# Designing a minibinder against a DUF167 protein

An isoleucine sits in a loop of our target, a greasy side chain among polar and charged neighbors. The target is a DUF167 domain-containing protein from unclassified Minwuia, and its designed partner is a helical minibinder of 65 residues.

Target sequence: MLLHLHVSPGASRSRVEDWRTDPDGTQRLRVRVAAPPEKGKANRAVIRLLADVLNVAPRDIEVVRGEISRAKTVQIAGAEAELRRLLPPQPPSGAQ

Starting binder: SSYEELFREMLRLLGVSAAYAYENYYEVMDELEKLYKEGKLSEEILEAIAVFQDAYEAEEEARQQ

The two are predicted to dock like this:
Amino acid sequence: MLLHLHVSPGASRSRVEDWRTDPDGTQRLRVRVAAPPEKGKANRAVIRLLADVLNVAPRDIEVVRGEISRAKTVQIAGAEAELRRLLPPQPPSGAQ
Amino acid sequence: SSYEELFREMLRLLGVSAAYAYENYYEVMDELEKLYKEGKLSEEILEAIAVFQDAYEAEEEARQQ
Repeated sequence: MLLHLHVSPGASRSRVEDWRTDPDGTQRLRVRVAAPPEKGKANRAVIRLLADVLNVAPRDIEVVRGEISRAKTVQIAGAEAELRRLLPPQPPSGAQ
Repeated sequence: SSYEELFREMLRLLGVSAAYAYENYYEVMDELEKLYKEGKLSEEILEAIAVFQDAYEAEEEARQQ
């Protein structure tokens, strides 16, 4: 499964928030992480958070795009429908 | 200041203006990701890129109000 994220580093605690639509129309799941902004630390914190939320091993999650960007894409091994049930429901495109 | 110099260096590496970078943010970040994978970005420029992302998001948040 590919999952598009918006990652905010430096939070007080790591958590999955809501869906946001970027200006280009891409829907991204907003994630806050308690790691400092250094990209290696934020990426590891994102993987740990998602592994806990999705009940998968950290090795099942890979950052495949946006290694230094807040706009990231992760690849997650597993049954997509079951993984998506563990995330906030994605709103329809164009919902305001 | 060192941020302004590093931001100018980032723009020079991309061959773009500041206005273009803000108007084409995701395209610019994709190119910066490519330069990162090629080992062409110093730690100082990576810090300036983080500040650029902060500036972009602050500007986008203001437009929502």

Every structure and every change in binding described here is computed from modelled interfaces, not measured.

That isoleucine is the target's Ile68, in a loop running from Gly66 to Arg70. The binder meets the loop with its third and fourth helices and also reaches the target's Asp22, Pro23 and Asp24. A script chooses the edits, and each candidate is built from the running best and compared with it.

## 1. What does Q53R do?

The binder's Gln53, on helix 4, hydrogen-bonds to the backbone of the target's Ile68 and Arg70 and rests against Arg70.

Prediction: The edit is expected to hurt, so the starting design stays. Arg53 keeps the bond to Ile68 but loses the one to Arg70, and it puts a positive charge beside that target arginine. The lost bond and the repulsion probably both contribute.

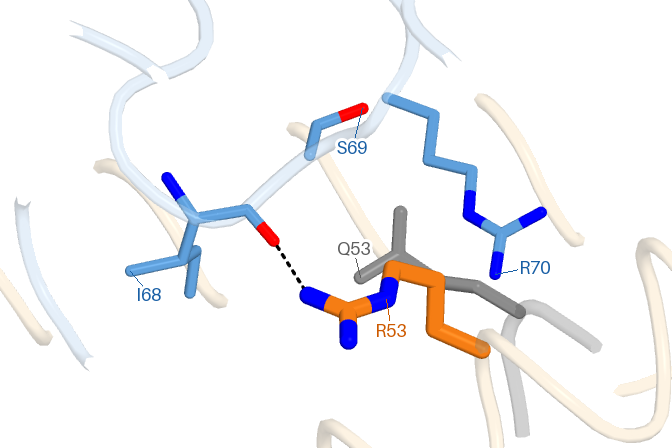
Q53R near the target's Ile68, Ser69 and Arg70, with the old side chain gray, the new one orange and target residues blue. Only one of the repeated predictions is pictured each time, with dashes for its possible hydrogen bonds; a bond that most other predictions lack is treated as absent in the text.

## 2. How does Q53S+E57Y fare?

Serine replaces the binder's backbone-binding Gln53. Tyrosine replaces Glu57, a turn further along, which hydrogen-bonds to the target's His6 and forms a salt bridge with Arg70.

Prediction: The calculation disfavors the pair. Tyr57 lies against the target's His6 and Arg70 and hydrogen-bonds to Asp22, while Ser53 only grazes Arg70. Serine may be too short to reach the loop backbone, though this candidate cannot separate the two edits.

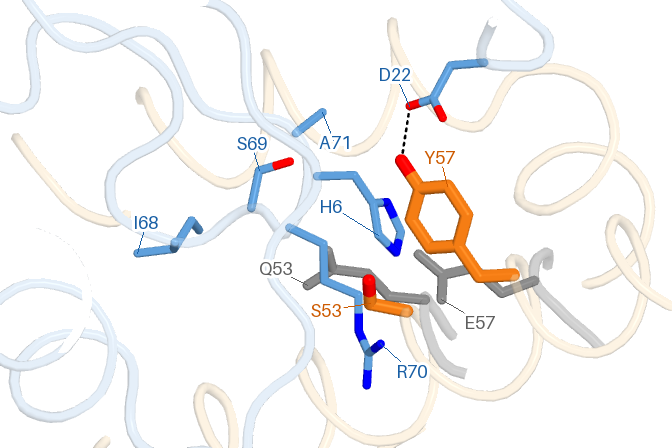
Q53S+E57Y with the target's His6, Asp22 and Ile68 through Ala71.

## 3. What happens with E33M?

The binder's Glu33, on helix 3, hydrogen-bonds to the backbone of the target's Glu67, Ile68 and Ser69, while sitting near the like charge of Glu67. Methionine is similar in length but nonpolar.

Prediction: Predicted binding is sharply reduced, and the model cannot place the binder with confidence. A carboxylate is a good partner for backbone NH groups, and methionine likely cannot take over that job.

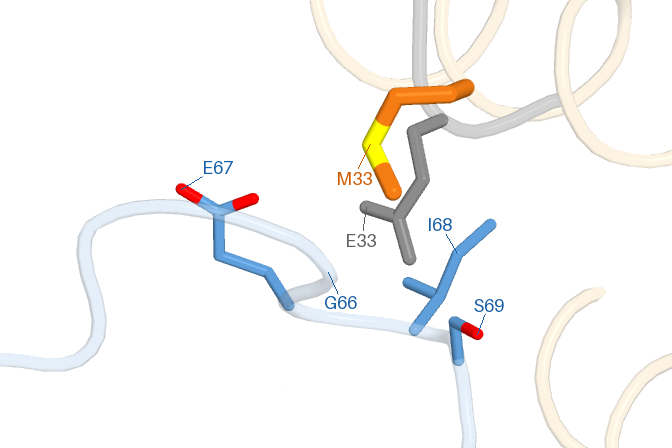
E33M beside the target's Gly66 through Ser69.

## 4. What comes of D54A?

On helix 4, the binder's Asp54 forms a salt bridge with the target's Arg70. Alanine trims the side chain to a methyl group.

Prediction: The calculation favors the edit, and D54A enters the running best. Ala54 hardly reaches Arg70, and the binder's Tyr26 loses its hydrogen bond to the target's Asp22. These contacts do not explain the gain. In general, though, an exposed salt bridge can be worth little, since both charges must shed water to pair.

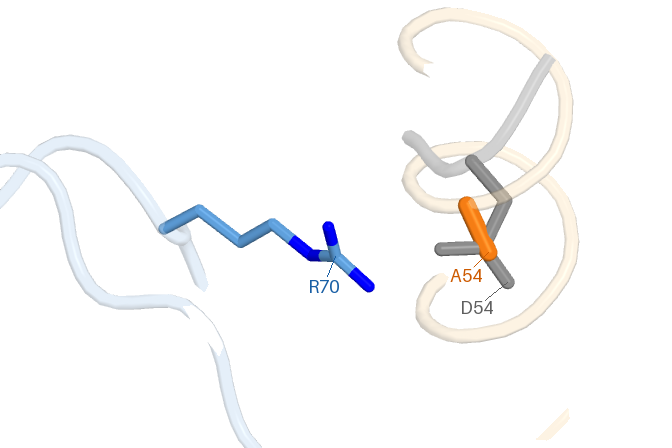
D54A next to the target's Arg70.

## 5. How does E33D compare?

The binder's Glu33 bonds to the target backbone from Glu67 to Ser69. Aspartate carries the same charge on a side chain one carbon shorter.

Prediction: Predicted binding is reduced, and Glu33 stays. Asp33 bonds to the backbone of the target's Gly66, Glu67 and Ile68, giving up Ser69 and its packing against Ile68. The shorter reach seems to seat the carboxylate less well in the loop.

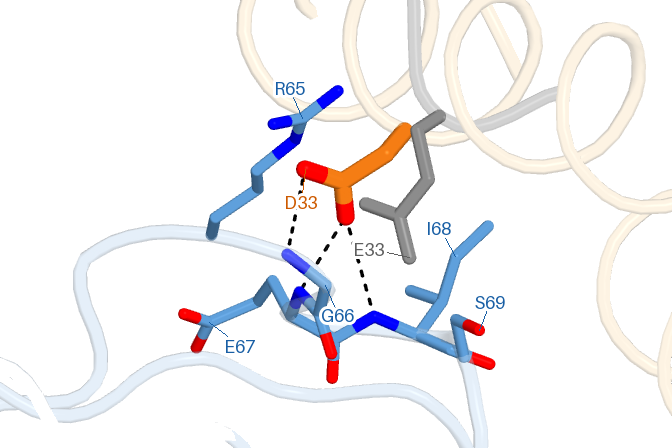
E33D with the target's Arg65 through Ser69.

## 6. What does Y36R change?

The binder's Tyr36, on helix 3, leans against the target's Glu67 and Ile68. Arginine swaps its ring for a flexible, positively charged chain.

Prediction: This edit is strongly disfavored, and no reliable binding arrangement emerges. A flat ring probably covers the target's Ile68 in a way arginine cannot, even with an acidic partner available in Glu67.

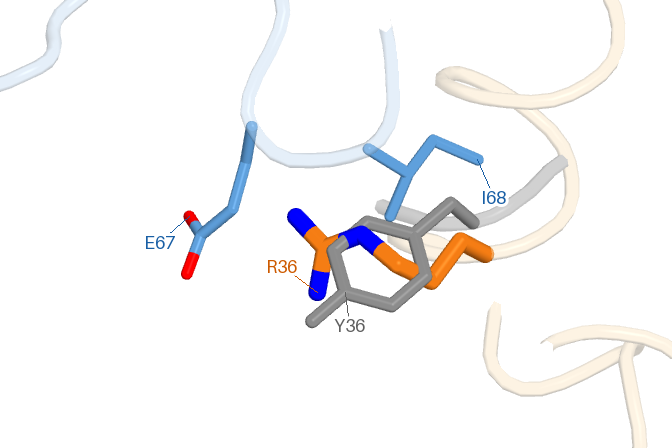
Y36R beside the target's Glu67 and Ile68.

## 7. Where does E27A+E57T lead?

The binder's Glu27, on helix 3, has no consistent contact with the target. Its Glu57 hydrogen-bonds to the target's His6 and pairs with Arg70.

Prediction: Together the edits are expected to help, and both join D54A in the running best. Ala27 likewise makes no lasting contact, and Thr57 only brushes His6 and Arg70. The binder's Tyr26 regains its bond to the target's Asp22, and the binder's Glu60 finds a salt bridge with the target's Arg20, though close to the like charge of Asp22. The gain may come from these shifts or from the lower negative charge, and neither edit can claim it alone.

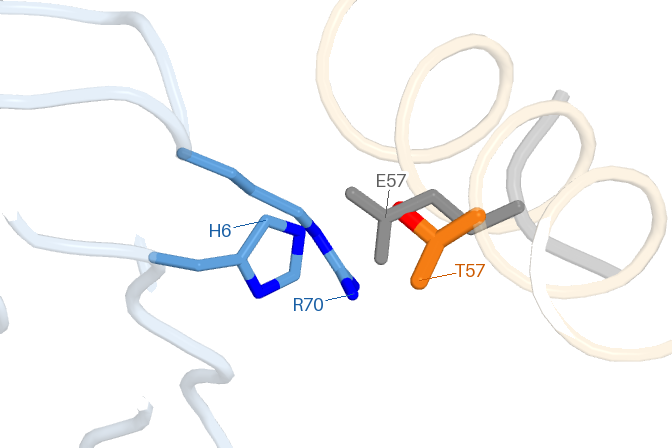
E57T with the target's His6 and Arg70.

## 8. What does E33D do in this background?

The binder now carries E27A+D54A+E57T. Its Glu33 holds the same stretch of target backbone, but no longer has its charge close to that of the target's Glu67.

Prediction: The calculation again disfavors aspartate. Its backbone bonds shift toward the target's Gly66 and away from Ser69, just as before, which supports the idea that length matters here.

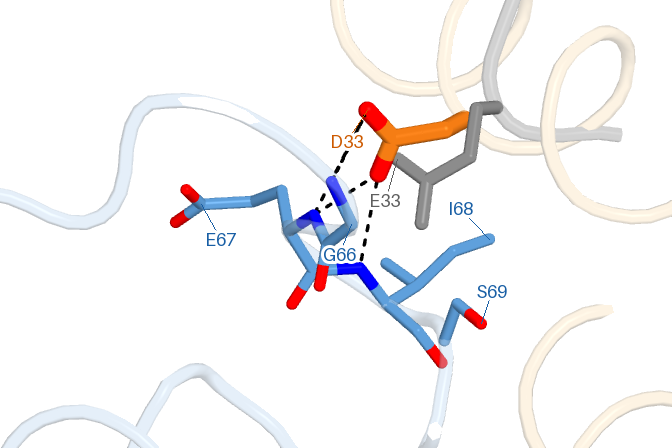
E33D against the target's Gly66 through Ser69.

## 9. How does E43Y fare?

The binder's Glu43, on helix 4, makes a salt bridge with the target's Lys39. Tyrosine offers a neutral ring and a hydroxyl.

Prediction: The swap is expected to hurt and is not kept. Tyr43 rests on Lys39 and hydrogen-bonds to its backbone, but these contacts apparently do not make up for the charge pair.

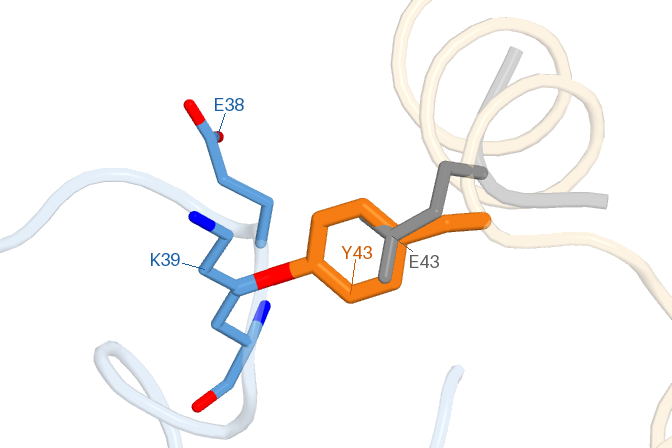
E43Y near the target's Glu38 and Lys39.

## 10. What happens with E60V?

Near the end of helix 4, the binder's Glu60 pairs with the target's Arg20 while lying close to the negative Asp22. Valine is small and nonpolar.

Prediction: Predicted binding is improved, and E60V is carried forward. Val60 settles against the target's Pro23, while the binder's Tyr26 trades its contacts with the target's Asp22 for packing against Asp24. Nonpolar contact and relief from repulsion plausibly outweigh the lost salt bridge.

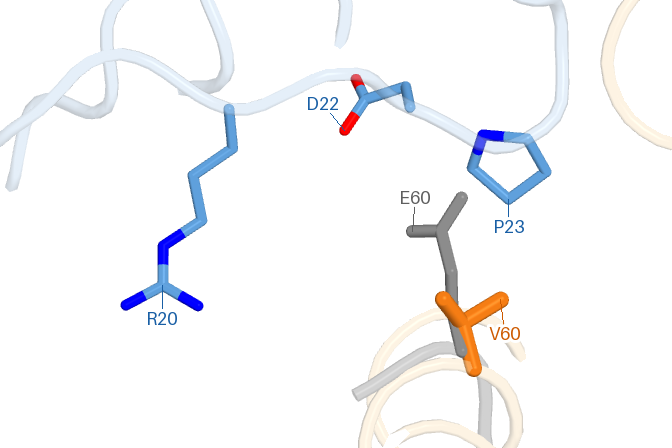
E60V with the target's Arg20, Asp22 and Pro23.

## 11. What comes of Y26L?

The binder's Tyr26, on helix 3, now lies against the target's Pro23 and Asp24. Leucine is hydrophobic but shorter and has no ring.

Prediction: The calculation strongly disfavors leucine. Leu26 touches the target's Asp22 and Asp24, but neither it nor the binder's Val60 packs against Pro23. Uncovering that proline may be the main cost, despite a new salt bridge from the binder's Glu61 to the target's Arg30.

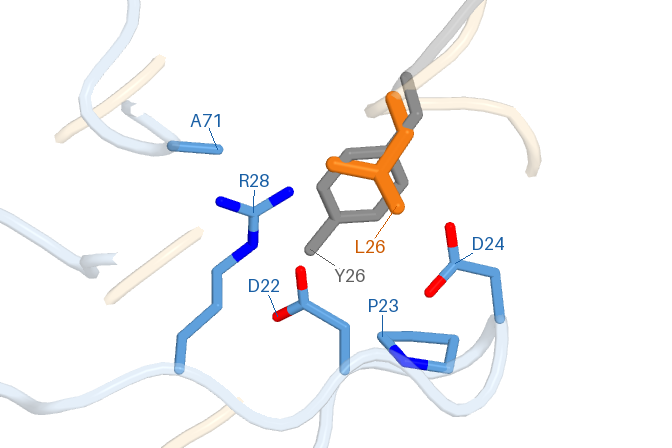
Y26L among the target's Asp22, Pro23, Asp24, Arg28 and Ala71.

## 12. What does Y26E+Q53L do?

This candidate edits both contact helices. The binder's Tyr26 covers the target's Pro23 and Asp24, and its Gln53 bonds to the target backbone at Ile68 and Arg70.

Prediction: The pair is expected to hurt badly, and the model settles on no trustworthy complex. Glutamate would bring negative charge to an acidic patch, and a leucine side chain cannot hydrogen-bond. Either or both could be responsible.

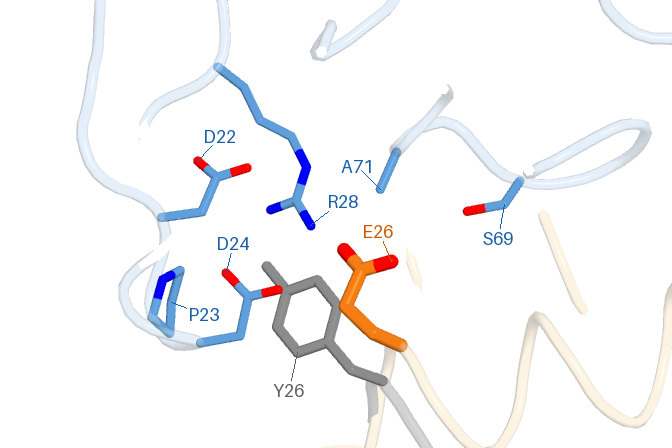
Y26E laid onto the earlier design's pose, near target residues including Asp22, Pro23 and Asp24.

## 13. How does Q53A compare?

Besides making its backbone bonds, the binder's Gln53 rests against the target's Ser69 and Arg70. Here it alone changes, to alanine.

Prediction: Predicted binding is greatly reduced, with the binder's placement left uncertain. Every candidate that replaces Gln53 has lost ground, suggesting that a neutral amide of this length suits the loop backbone.

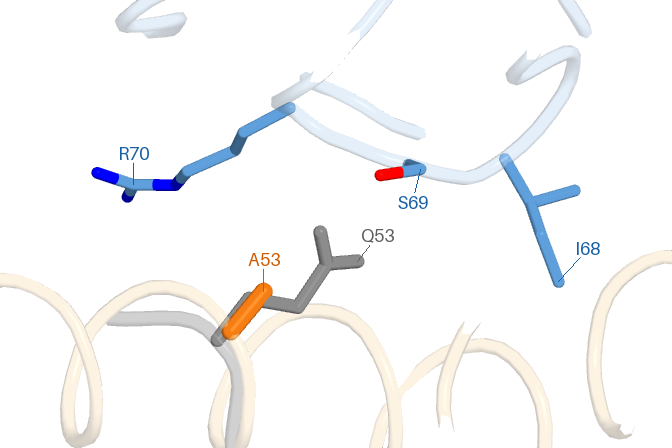
Q53A laid onto the earlier design's pose, with the target's Ile68, Ser69 and Arg70.

## 14. What does E33Q change?

The binder's Glu33 grips the backbone of the target's Glu67, Ile68 and Ser69. Glutamine has nearly the same shape, with an amide in place of the carboxylate.

Prediction: The edit is heavily disfavored, and the model finds no convincing way to dock the binder. Length alone seems insufficient. Glutamine loses the charge and turns one acceptor into a donor, probably a poor match for a run of backbone NH groups.

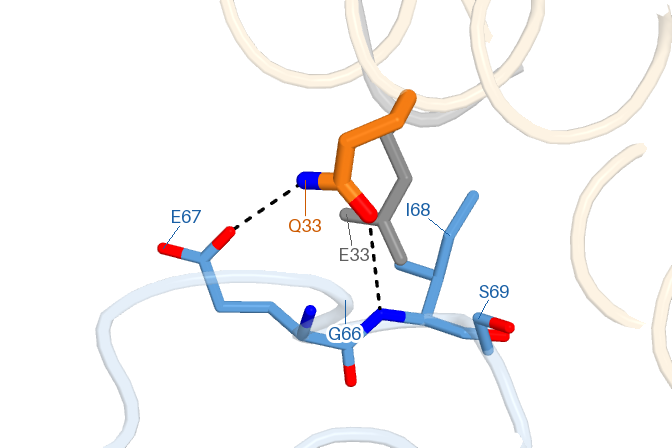
E33Q beside the target's Gly66 through Ser69.

## 15. Where does A54M lead?

The binder's Ala54 makes only glancing contact with the target's Arg70. Methionine adds a long, flexible, nonpolar side chain.

Prediction: Methionine is expected to hurt a great deal, so Ala54 stays. Met54 also just skims Arg70, and the binder's Tyr26 regains its bond to the target's Asp22. The contacts leave the loss unexplained, although alanine's lead over both aspartate and methionine hints that small size suits this position.

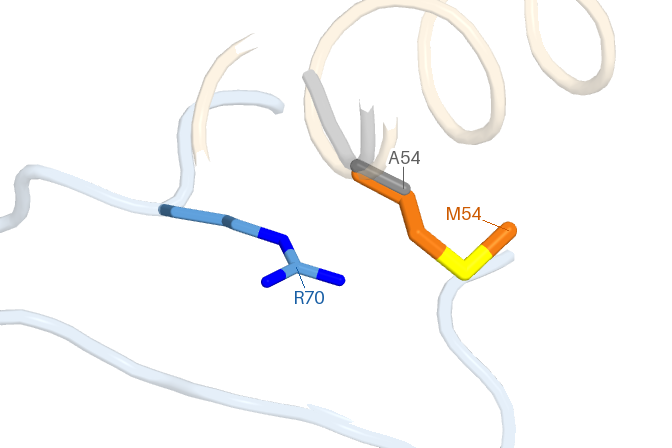
A54M next to the target's Arg70.

## 16. What happens with E33V?

The binder's Glu33 stretches along the target's Gly66 to Ile68 as it bonds to the loop backbone. Valine is short, branched and nonpolar.

Prediction: The calculation disfavors valine by a wide margin and yields no dependable structure for the complex. Valine has neither the reach nor the carboxylate that this position appears to need.

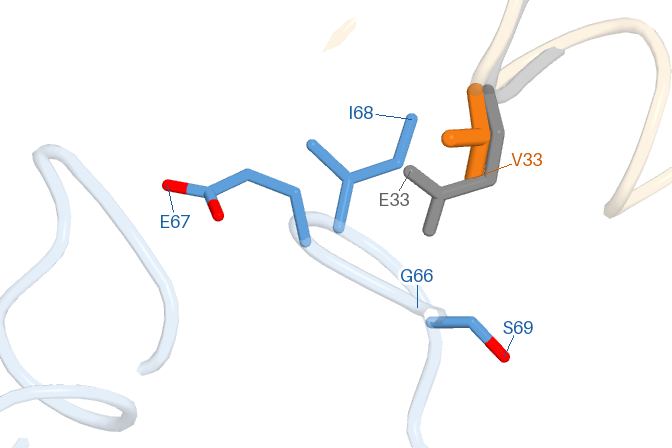
E33V laid onto the earlier design's pose, with the target's Gly66 through Ser69.

## 17. How does Y36H fare?

The binder's Tyr36 sits against the target's Glu67 and Ile68. Histidine is a smaller, more polar aromatic.

Prediction: Predicted binding is essentially unchanged, and the running best keeps tyrosine. His36 still contacts the target's Ile68, now joined by the binder's Ile49, and the binder's Glu61 pairs with the target's Arg30. Set beside Y36R, this suggests that a ring matters more here than tyrosine itself.

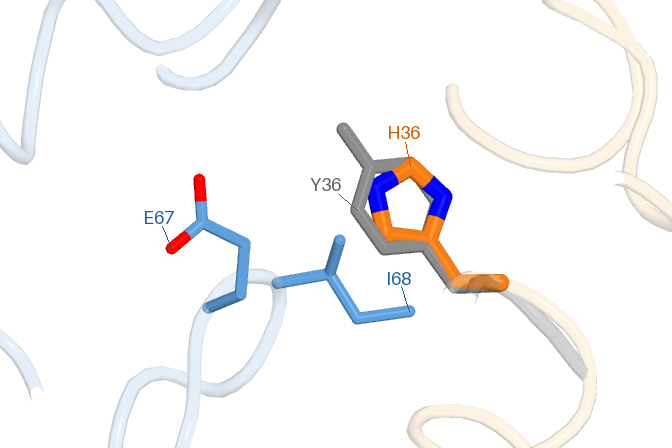
Y36H beside the target's Glu67 and Ile68.

## What this target wants from a binder

The overall best is candidate 10, carrying E27A+D54A+E57T+E60V. Its predicted binding is greatly improved over the start, and its interface is modelled with confidence.

Final binder: SSYEELFREMLRLLGVSAAYAYENYYAVMDELEKLYKEGKLSEEILEAIAVFQAAYTAEVEARQQ

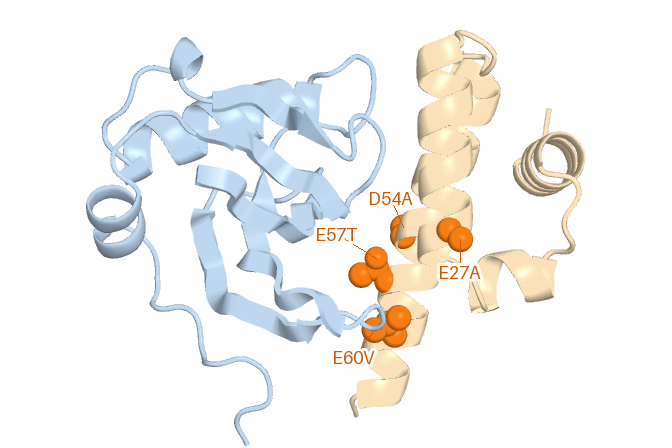
The final complex, with the target pale blue, the binder pale orange and the side chains that differ from the start as orange spheres.

Above all, the predictions favor a binder that holds the backbone of the target's Ile68 loop. That calls for glutamate at binder position 33, where both charge and length seem to count, and glutamine at 53. Around the target's Ile68 they favor an aromatic ring at binder position 36, either tyrosine or histidine. The binder's Leu46, Met29, Asp30 and Ala50 also meet the target, at Ile68, Ser69, Arg65 and Pro37 respectively, but no candidate tests them.

At the target's Pro23, the predictions favor the binder's Tyr26 and a nonpolar Val60. Beside the target's Arg70 they favor small, neutral side chains: alanine at binder position 54 and perhaps threonine at 57, which is tried only alongside E27A. Salt bridges need judging one at a time, since the binder's Glu43 is preferred to tyrosine opposite the target's Lys39, yet every favored candidate gives up a charge pair. The changes to avoid, by these predictions, are replacing either backbone-binding residue, removing the ring at 26 or 36, adding bulk at 54, and setting a positive charge against the target's Arg70.